The target is the pyrroloquinoline quinone biosynthesis peptide chaperone PqqD from Pseudomonadota.

Target sequence: MKNTSVTLHSVPRLKPHMRLRLDKVRNVWSIQAPEKMFVLDAPSHAIASRCTGETTVERIVEELHSIFSGADRDTIAEDVISQLQDFVDKGVVEI

Starting minibinder sequence: SNEEIIEEIKEEIREAVKQASASQFWRLYFNIPAELSQYDFTEEQKQEVIEFFKELVEEKKAQQ

A model of the two together, with the target as the first chain:
Amino acid sequence: MKNTSVTLHSVPRLKPHMRLRLDKVRNVWSIQAPEKMFVLDAPSHAIASRCTGETTVERIVEELHSIFSGADRDTIAEDVISQLQDFVDKGVVEI
Amino acid sequence: SNEEIIEEIKEEIREAVKQASASQFWRLYFNIPAELSQYDFTEEQKQEVIEFFKELVEEKKAQQ
């Protein structure tokens, strides 16, 4: 079984039929699949919106760390990698 | 009232920071503004809550 592990060098991308959707009534982001949706909190949306296939995980971490320096970079990196691994495992993101 | 809601939110933040690991602080920084956007708060009111959160994080970091 091929399970791809997320690393700082990975370049994540939402799979082709996944869409980020804002429910304006509830002000809640989600990843919309053809027959399912995955609700996102704000940090998960910040990660998912950067899964464009043009940005490394390391760069995503840098961007998020620049927004909030109250946590160290390695702490953010571990959390981002964990979140992205969950997206990959759920078949939402590819690397 | 907005003032009562703000105080309830501040208490929720205090408990969340008390329970949070360091890795969870960055997520709170994103989640708090998102929660505040659900209310009819002024920017000053939103900033008050955000600064309260930042002070709590600095206090917890100083204890480590």
């Amino acid at each position: 079984m091929k399970n791809t592990s997320v690393t700082l060098h990975s370049v994540p991308r939402l799979k082709p039929h996944m869409r980020l959707r804002l429910d304006k009534v509830r002000n809640v982001w989600s990843i919309q699949a053809p027959e399912k949706m995955f609700v996102l909190d704000a940090p998960s949306h910040a990660i998912a919106s950067r899964c464009t296939g043009e940005t490394t995980v390391e760069r995503i971490v840098e961007e998020l760390h620049s927004i909030f320096s109250g946590a160290d970079r390695d702490t953010i990196a571990e959390d981002v990698i964990s979140q992205l691994q969950d997206f990959v495992d759920k078949g939402v993101v590819e690397i | 009232s907005n003032e009562e809601i703000i105080e309830e939110i501040k208490e929720e933040i205090r408990e969340a920071v008390k329970q949070a690991s360091a890795s969870q602080f960055w997520r709170l920084y994103f989640n708090i503004p998102a929660e505040l956007s659900q209310y009819d708060f002024t920017e000053e009111q939103k900033q008050e809550v955000i600064e309260f959160f930042k002070e709590l994080v600095e206090e917890k970091k100083a204890q480590q």

All structures and binding outcomes here are computed predictions, and none has been checked by experiment.

The first mutant is Tyr29Trp/Ala34Met/Ser37Leu. In the starting binder, Tyr29 lies against target Ile67 and Phe68, Ala34 grazes target Asn27 and Ala42, and Ser37 hydrogen-bonds to target Asn27. The mutant shows poorer predicted binding than the starting design, which remains the current lead. It cannot be placed reliably on the target. All three side chains grow and the serine hydroxyl disappears, so crowding or a lost hydrogen bond could be responsible.

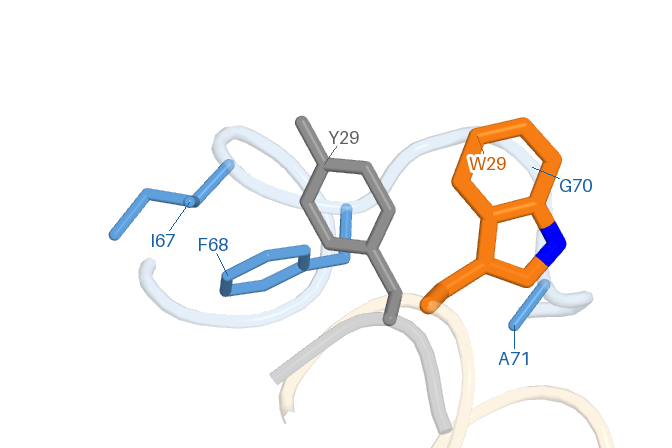
Binder change Tyr29Trp near target Ile67, Phe68, Gly70 and Ala71, with the old side chain gray, the new one orange and target residues blue. Throughout, dashed lines are the polar contacts of just the one model drawn; a bond that most other predictions lack is treated as absent in the text.

Ala22Asp/Trp26Ile/Arg27Asn alters the binder's second helix. Ala22 brushes target Ala71 and Thr75. Trp26 nestles among target Pro43, Ile47, Leu64, Phe68 and Ile76 and hydrogen-bonds to Asp79, while Arg27 forms salt bridges with target Asp41 and Asp79. With these changes, the binder is expected to bind less readily than the current lead. No dependable complex emerges, plausibly because a large ring and a positive charge are removed together.

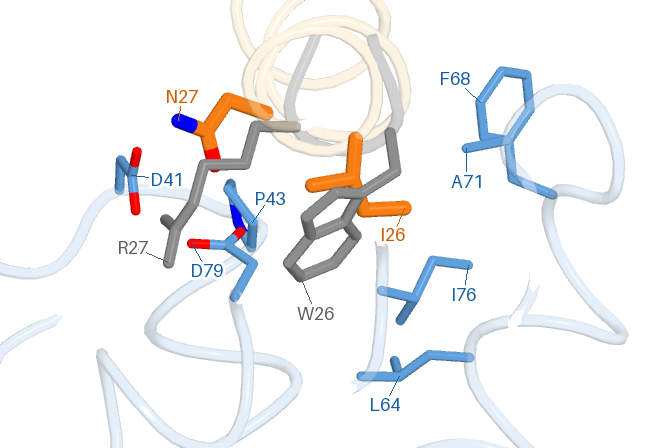
Trp26Ile and Arg27Asn, overlaid on the earlier design's pose, with target Asp41, Pro43, Leu64, Phe68, Ile76 and Asp79.

Ala22Val/Tyr29Val replaces the binder alanine near target Ala71 and Thr75 and the tyrosine resting on target Ile67 and Phe68. For predicted binding, the pair is detrimental relative to the current lead. The mutant's position on the target is uncertain. Valine may be too short to cover the tyrosine's hydrophobic patch, and its branched side chain generally suits helices less well than alanine's methyl group.

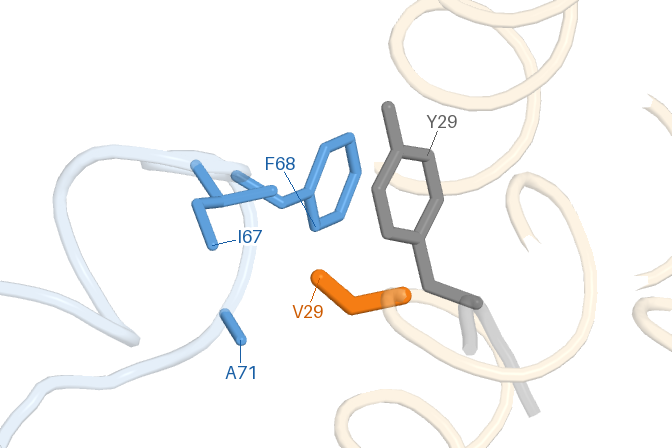
Tyr29Val beside target Ile67, Phe68 and Ala71.

Arg27Lys/Ala34Ile changes the binder alanine near target Asn27 and Ala42, along with the arginine that pairs with target Asp41 and Asp79 and hydrogen-bonds to Ser44 and Gln83. Set against the current lead, the mutant is predicted to underperform it. Its contacts cannot be assigned with confidence. Lysine keeps the charge but may not reach as many partners as arginine's broad guanidinium group, although the bulkier isoleucine could also be at fault.

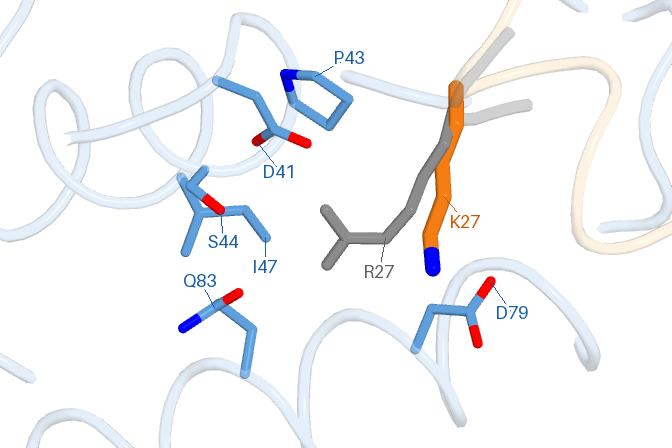
Arg27Lys among target Asp41, Pro43, Ser44, Asp79 and Gln83.

In Ala22Asn/Phe30Met, the binder gives up the alanine near target Ala71 and Thr75 and a ring seated against target Ala42, Pro43, Ala46, Leu64 and Ile67. The mutant shows essentially unchanged predicted binding, and the current lead stays. Met30 rests on target Pro43 and Asn22 skims target Thr75, while binder Phe25 and Ser37 lose their respective contacts with target Phe68 and Asn27. The thinner contacts do not explain the even result, but a flexible hydrophobic residue seems tolerable at position 30.

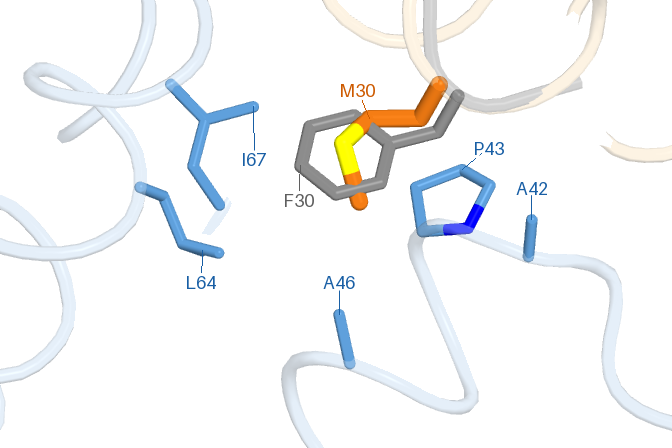
Phe30Met with target Ala42, Pro43, Ala46, Leu64 and Ile67.

Gln19Lys/Ser23Lys/Lys54Leu makes a change in each binder helix. Gln19 and Lys54 have no lasting target contact, and Ser23 only brushes target Thr75 and Asp79. The binder is now expected to bind more readily, and this mutant becomes the current lead. Lys23 lies against target Asp79, Leu54 just reaches target Phe68, and Lys19 stays free. Positive charge near an acidic surface and a nonpolar group near a ring may both help, though neither is tested alone.

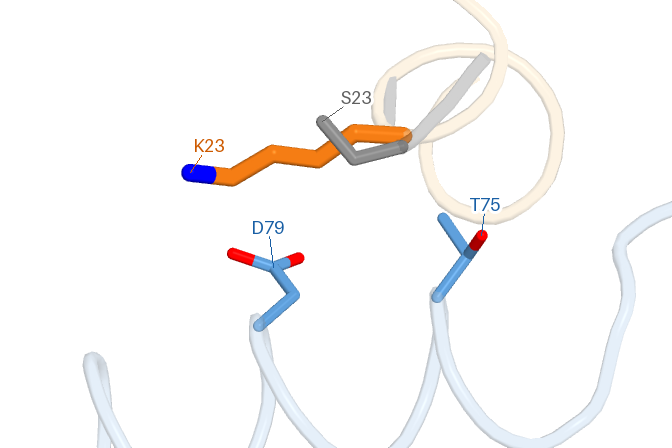
Ser23Lys next to target Thr75 and Asp79.

Pro33Leu/Lys61Glu replaces a binder proline with no consistent target partner and a lysine that hydrogen-bonds to the backbone of target Gly70. In terms of modelled binding, the pair is beneficial, and both changes enter the current lead. Neither new residue holds a target contact. Binder Lys23 gains contact with target Thr75, and Ser37 loses its hydrogen bond to target Asn27. The contacts offer little explanation, but removing a proline may steady the second helix, which carries most of the interface.

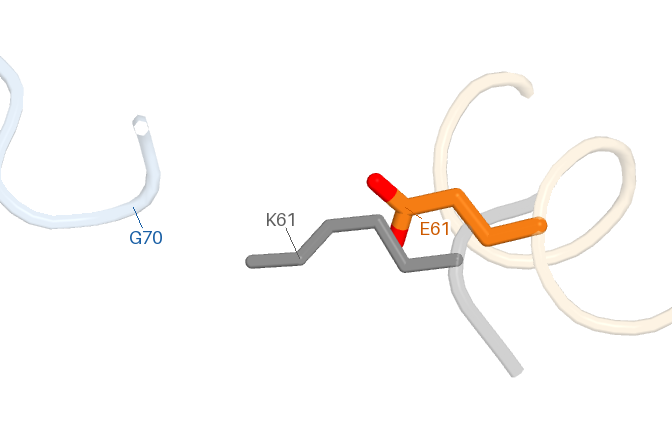
Lys61Glu near target Gly70.

Arg27Ile/Tyr29Val exchanges the binder arginine bridging target Asp41 and Asp79 and the tyrosine covering target Ile67 and Phe68. Compared with the current lead, the mutant is predicted to fall far short. No reliable binding arrangement is found. Isoleucine cannot form salt bridges and valine offers less surface than tyrosine, so both polar and hydrophobic contacts probably suffer.

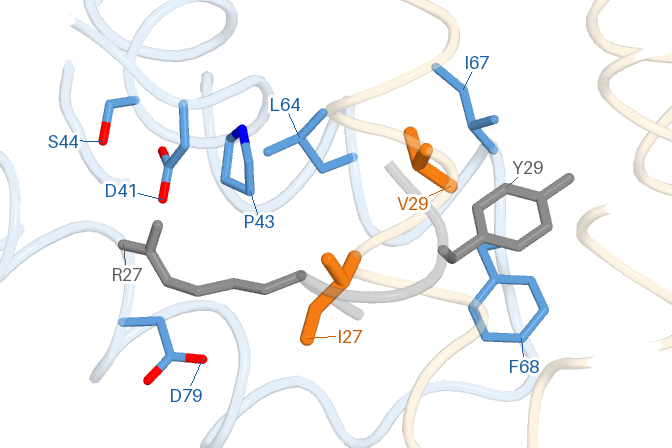
Arg27Ile and Tyr29Val with target Asp41, Pro43, Ser44, Ile67, Phe68 and Asp79.

Phe25Tyr/Phe30Val alters two binder rings. Phe25 lightly touches target Phe68, and Phe30 spans target Ala42, Pro43, Ala46, Leu64 and Ile67. The mutant shows much poorer predicted binding than the current lead. Tyr25 has no stable partner, and Val30 meets target Ala42, Pro43 and Phe68. Binder Lys23, Trp26 and Arg27 lose packing against target Thr75, Leu64 and Asp79, respectively, which suggests that the whole helix sits less snugly.

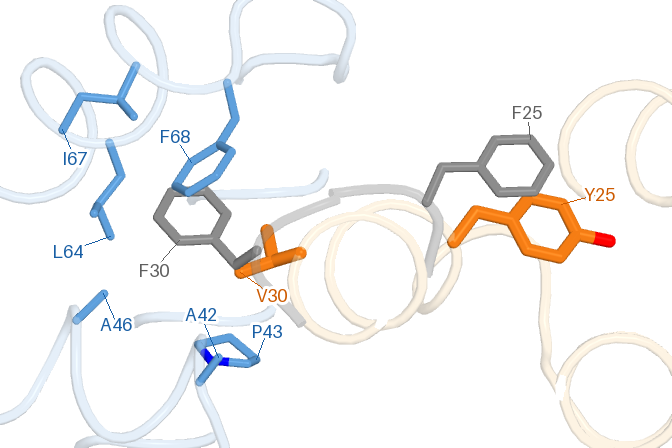
Phe30Val and Phe25Tyr with target Ala42, Pro43, Ala46, Leu64, Ile67 and Phe68.

Lys23Glu/Arg27Gln changes the binder lysine lying on target Thr75 and the arginine paired with target Asp41 and Asp79. So altered, the binder is expected to bind far less readily than the current lead. Its placement on the target is unresolved. Removing two positive charges and adding a negative one probably makes the helix a poor match for this acidic surface.

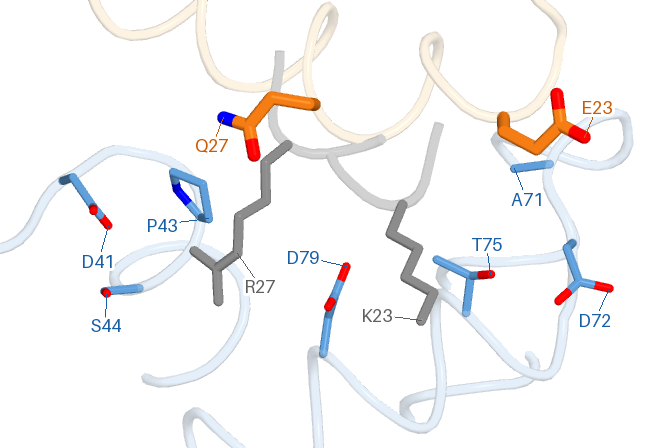
Arg27Gln and Lys23Glu with target Asp41, Ser44, Asp72, Thr75 and Asp79.

Arg27Gln/Phe30Asp/Leu54Ile involves the binder arginine between the target aspartates, the ring reaching from target Ala42 and Pro43 to Ile67, and the leucine that now rests on target Phe68. As far as predicted binding goes, the set is strongly detrimental relative to the current lead. It yields no trustworthy complex. Glutamine lacks the charge for salt bridges, and burying aspartate against a nonpolar patch is likely to be costly.

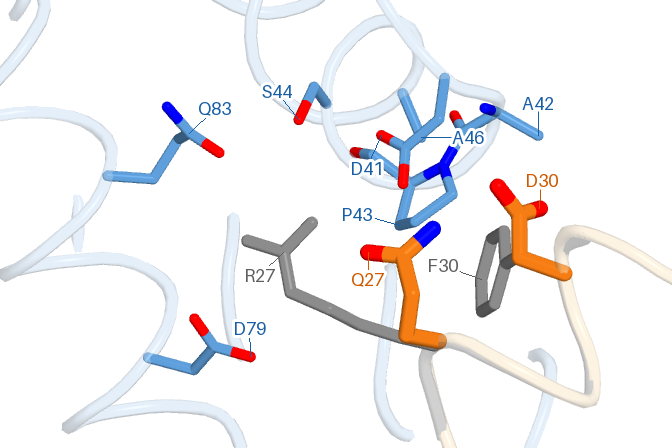
Phe30Asp and Arg27Gln, overlaid on the earlier design's pose, with target Asp41, Ala42, Pro43, Ala46 and Asp79.

Phe30Tyr/Gln38Ser/Phe53Tyr adds hydroxyls to binder Phe30, on the same nonpolar patch, and Phe53, which grazes target Phe68. It also shortens Gln38, which leans on target Asn27. The mutant is predicted to underperform the current lead by a wide margin. Tyr30 keeps target Ala42, Pro43 and Ala46 but trades Leu64 and Ile67 for Phe68, which binder Leu33 also reaches. Ser38 only skims target Asn27, Tyr53 disengages, and binder Trp26 and Arg27 lose packing against target Leu64 and Asp79, respectively. The hydroxyls may fit poorly in these hydrophobic surroundings.

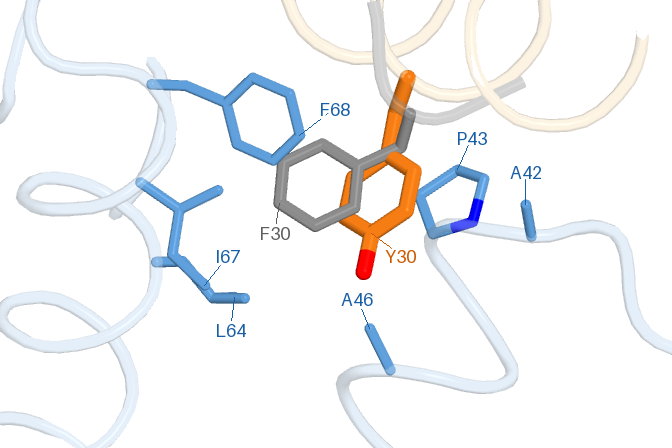
Phe30Tyr against target Ala42, Pro43, Ala46, Leu64, Ile67 and Phe68.

Phe25Leu/Arg27Val replaces the binder ring at the edge of target Phe68 and the arginine linked to target Asp41, Ser44, Asp79 and Gln83. The mutant shows far poorer computed binding than the current lead. It has no well-defined position on the target. Valine can make none of the arginine's polar interactions, a likely cause given that every mutant so far lacking Arg27 fares worse, though always with other changes present.

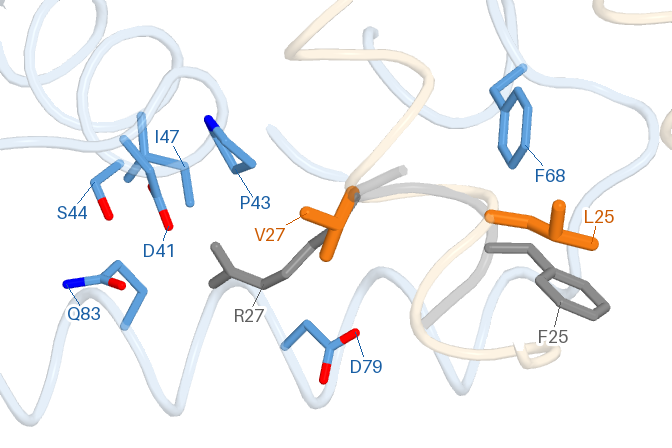
Arg27Val and Phe25Leu with target Asp41, Ser44, Phe68, Asp79 and Gln83.

Gln38Ser/Phe53Leu shortens the binder glutamine beside target Asn27 and swaps the ring that grazes target Phe68. With this pair, the binder is predicted to bind less readily than the current lead. Ser38 keeps a faint contact with target Asn27, and Leu53 has no regular partner. Binder Phe30 exchanges target Leu64 and Ile67 for Phe68, while binder Leu33 gains target Phe68 and Lys23 gains target Glu78. These additions apparently fail to offset the lost packing.

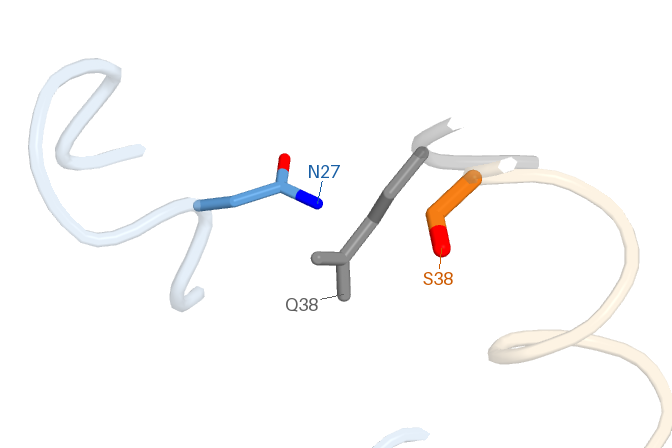
Gln38Ser beside target Asn27.

Asn31Met/Phe53Lys changes the same binder ring near target Phe68, together with Asn31, which sits against target Pro43 and hydrogen-bonds to the backbone of Ala42. For modelled binding, the pair is highly detrimental compared with the current lead. The bound arrangement is too uncertain to describe. Methionine cannot reproduce the asparagine's hydrogen bond, and lysine brings charge to a hydrophobic spot, so either may contribute.

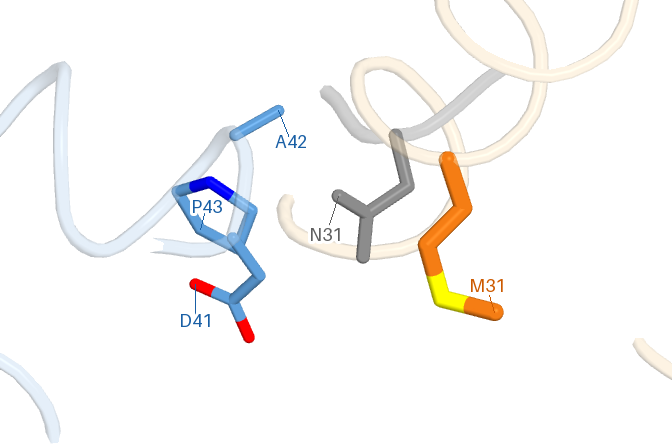
Asn31Met with target Asp41, Ala42 and Pro43.

Phe30Leu/Val57Ala replaces the binder ring on target Ala42, Pro43, Ala46, Leu64 and Ile67, plus a third-helix valine with no persistent target contact. Set against the current lead, the mutant is predicted to outperform it, and it takes over that role. Leu30 touches target Pro43 and Ile67, and Ala57 stays off the target, so broader contact does not explain the gain. Leucine may fit the patch more comfortably, or alanine may favor the third helix.

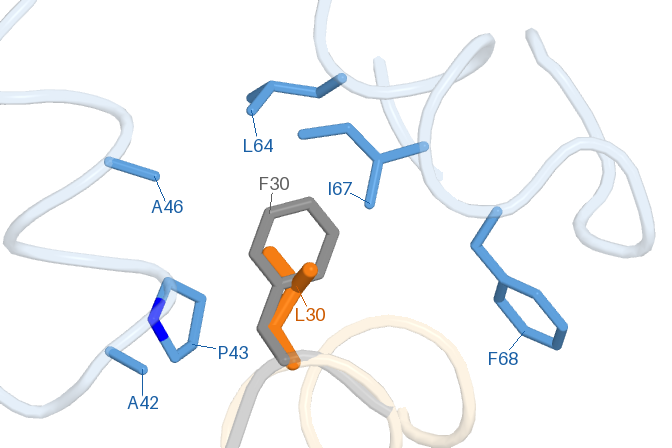
Phe30Leu among target Ala42, Pro43, Ala46, Leu64, Ile67 and Phe68.

Asn2Leu/Glu58Lys alters residues in the binder's first and third helices, neither in sustained contact with the target. The mutant shows about the same predicted binding as the current lead and is not carried forward. Leu2 and Lys58 also stay out of the interface, which probably accounts for the lack of effect.

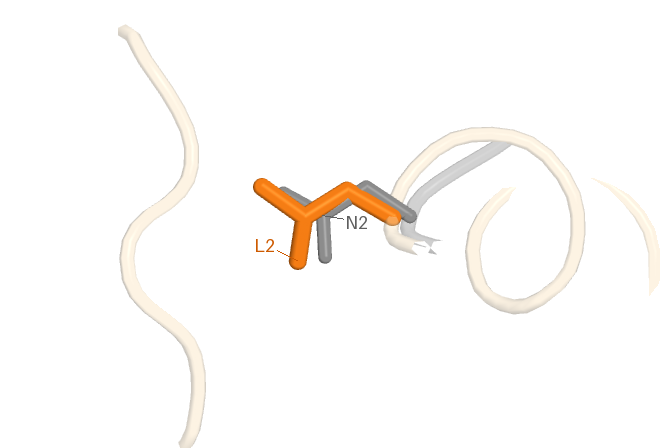
Asn2Leu, with no target residue close enough to be drawn.

Ile6Val/Glu35Thr changes residues in the binder's first and second helices that likewise lack stable target partners. The binder is expected to bind much as before, so the current lead is kept. Neither Val6 nor Thr35 engages the target, and the fold appears to tolerate the smaller side chains.

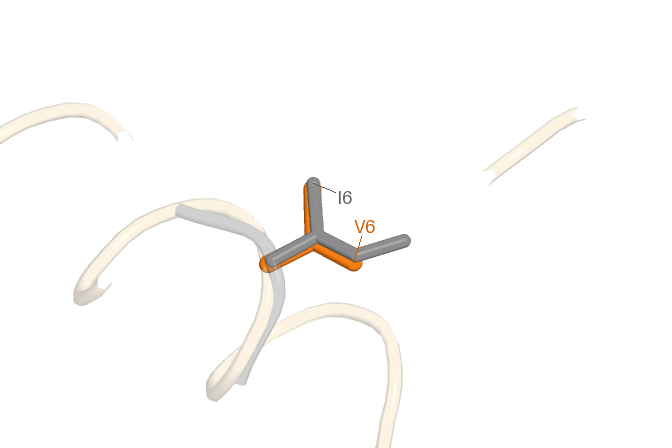
Ile6Val, with no target residue within drawing range.

Ile6Val/Ala22Val combines the same first-helix change with one at binder Ala22, which has no regular target contact in the current lead. As far as predicted binding goes, the pair is beneficial, and the mutant becomes the current lead. Neither valine holds a target contact, so the contacts leave the gain unexplained. The neutral result for Ile6Val/Glu35Thr hints at a role for Ala22Val, but no mutant isolates it.

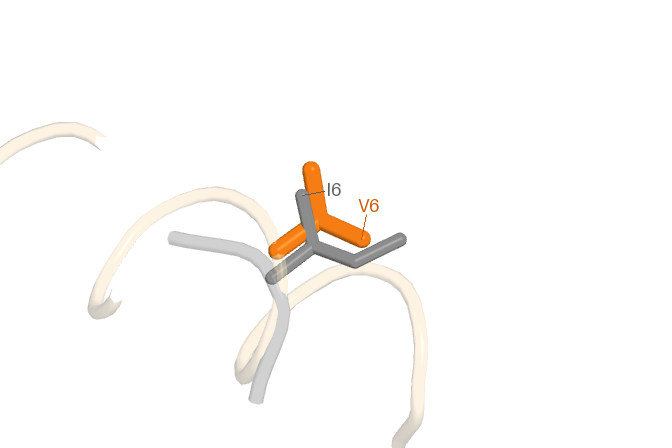
Ile6Val in the binder, with no target residue near enough to appear.

The best design overall carries Ile6Val/Gln19Lys/Ala22Val/Ser23Lys/Phe30Leu/Pro33Leu/Lys54Leu/Val57Ala/Lys61Glu. Its predicted binding is far better than that of the starting design, and its interface is modelled with confidence.

Final sequence: SNEEIVEEIKEEIREAVKKASVKQFWRLYLNILAELSQYDFTEEQKQEVIEFFLELAEEKEAQQ

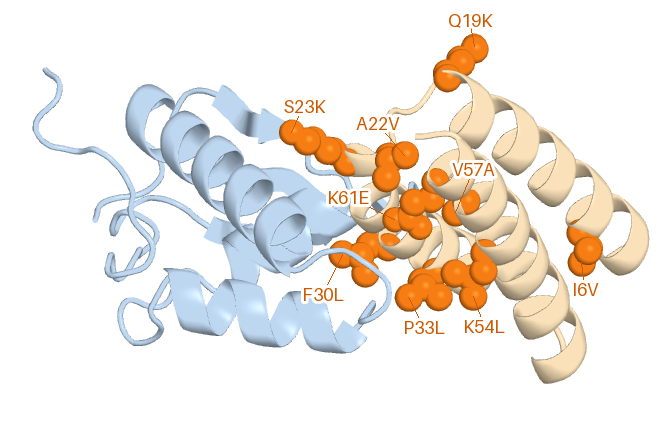
The whole final complex, with the target pale blue, the binder pale orange and side chains that differ from the start as orange spheres.

Against PqqD, the predictions favor a helix that presents Trp26 and Arg27 side by side. In the best design, binder Trp26 lies among target Pro43, Leu64, Ile76 and Val80 and hydrogen-bonds to Asp79. Binder Arg27 bridges target Asp41 and Asp79 and hydrogen-bonds to Ser44 and Gln83. On either side, binder Lys23 rests on target Thr75 and pairs with Glu78, while binder Asn31 hydrogen-bonds to target Asp41 and the Ala42 backbone.

They also favor hydrophobic cover for target Ile67 and Phe68, supplied by binder Tyr29, Leu30, Phe53 and Leu54. At position 30, leucine, phenylalanine and methionine all appear acceptable, whereas valine, tyrosine and aspartate occur only in mutants with much poorer predicted binding. Residues without target contacts may matter too, and a proline-free interface helix is a plausible advantage.

The predictions disfavor mutants that replace binder Arg27, even with lysine, or that give up Trp26, Tyr29, Asn31 or Phe53. They also argue against negative charge facing the target's acidic residues and polar groups on its hydrophobic patch. Because every mutant combines changes, these preferences are inferences from recurring patterns and modelled contacts.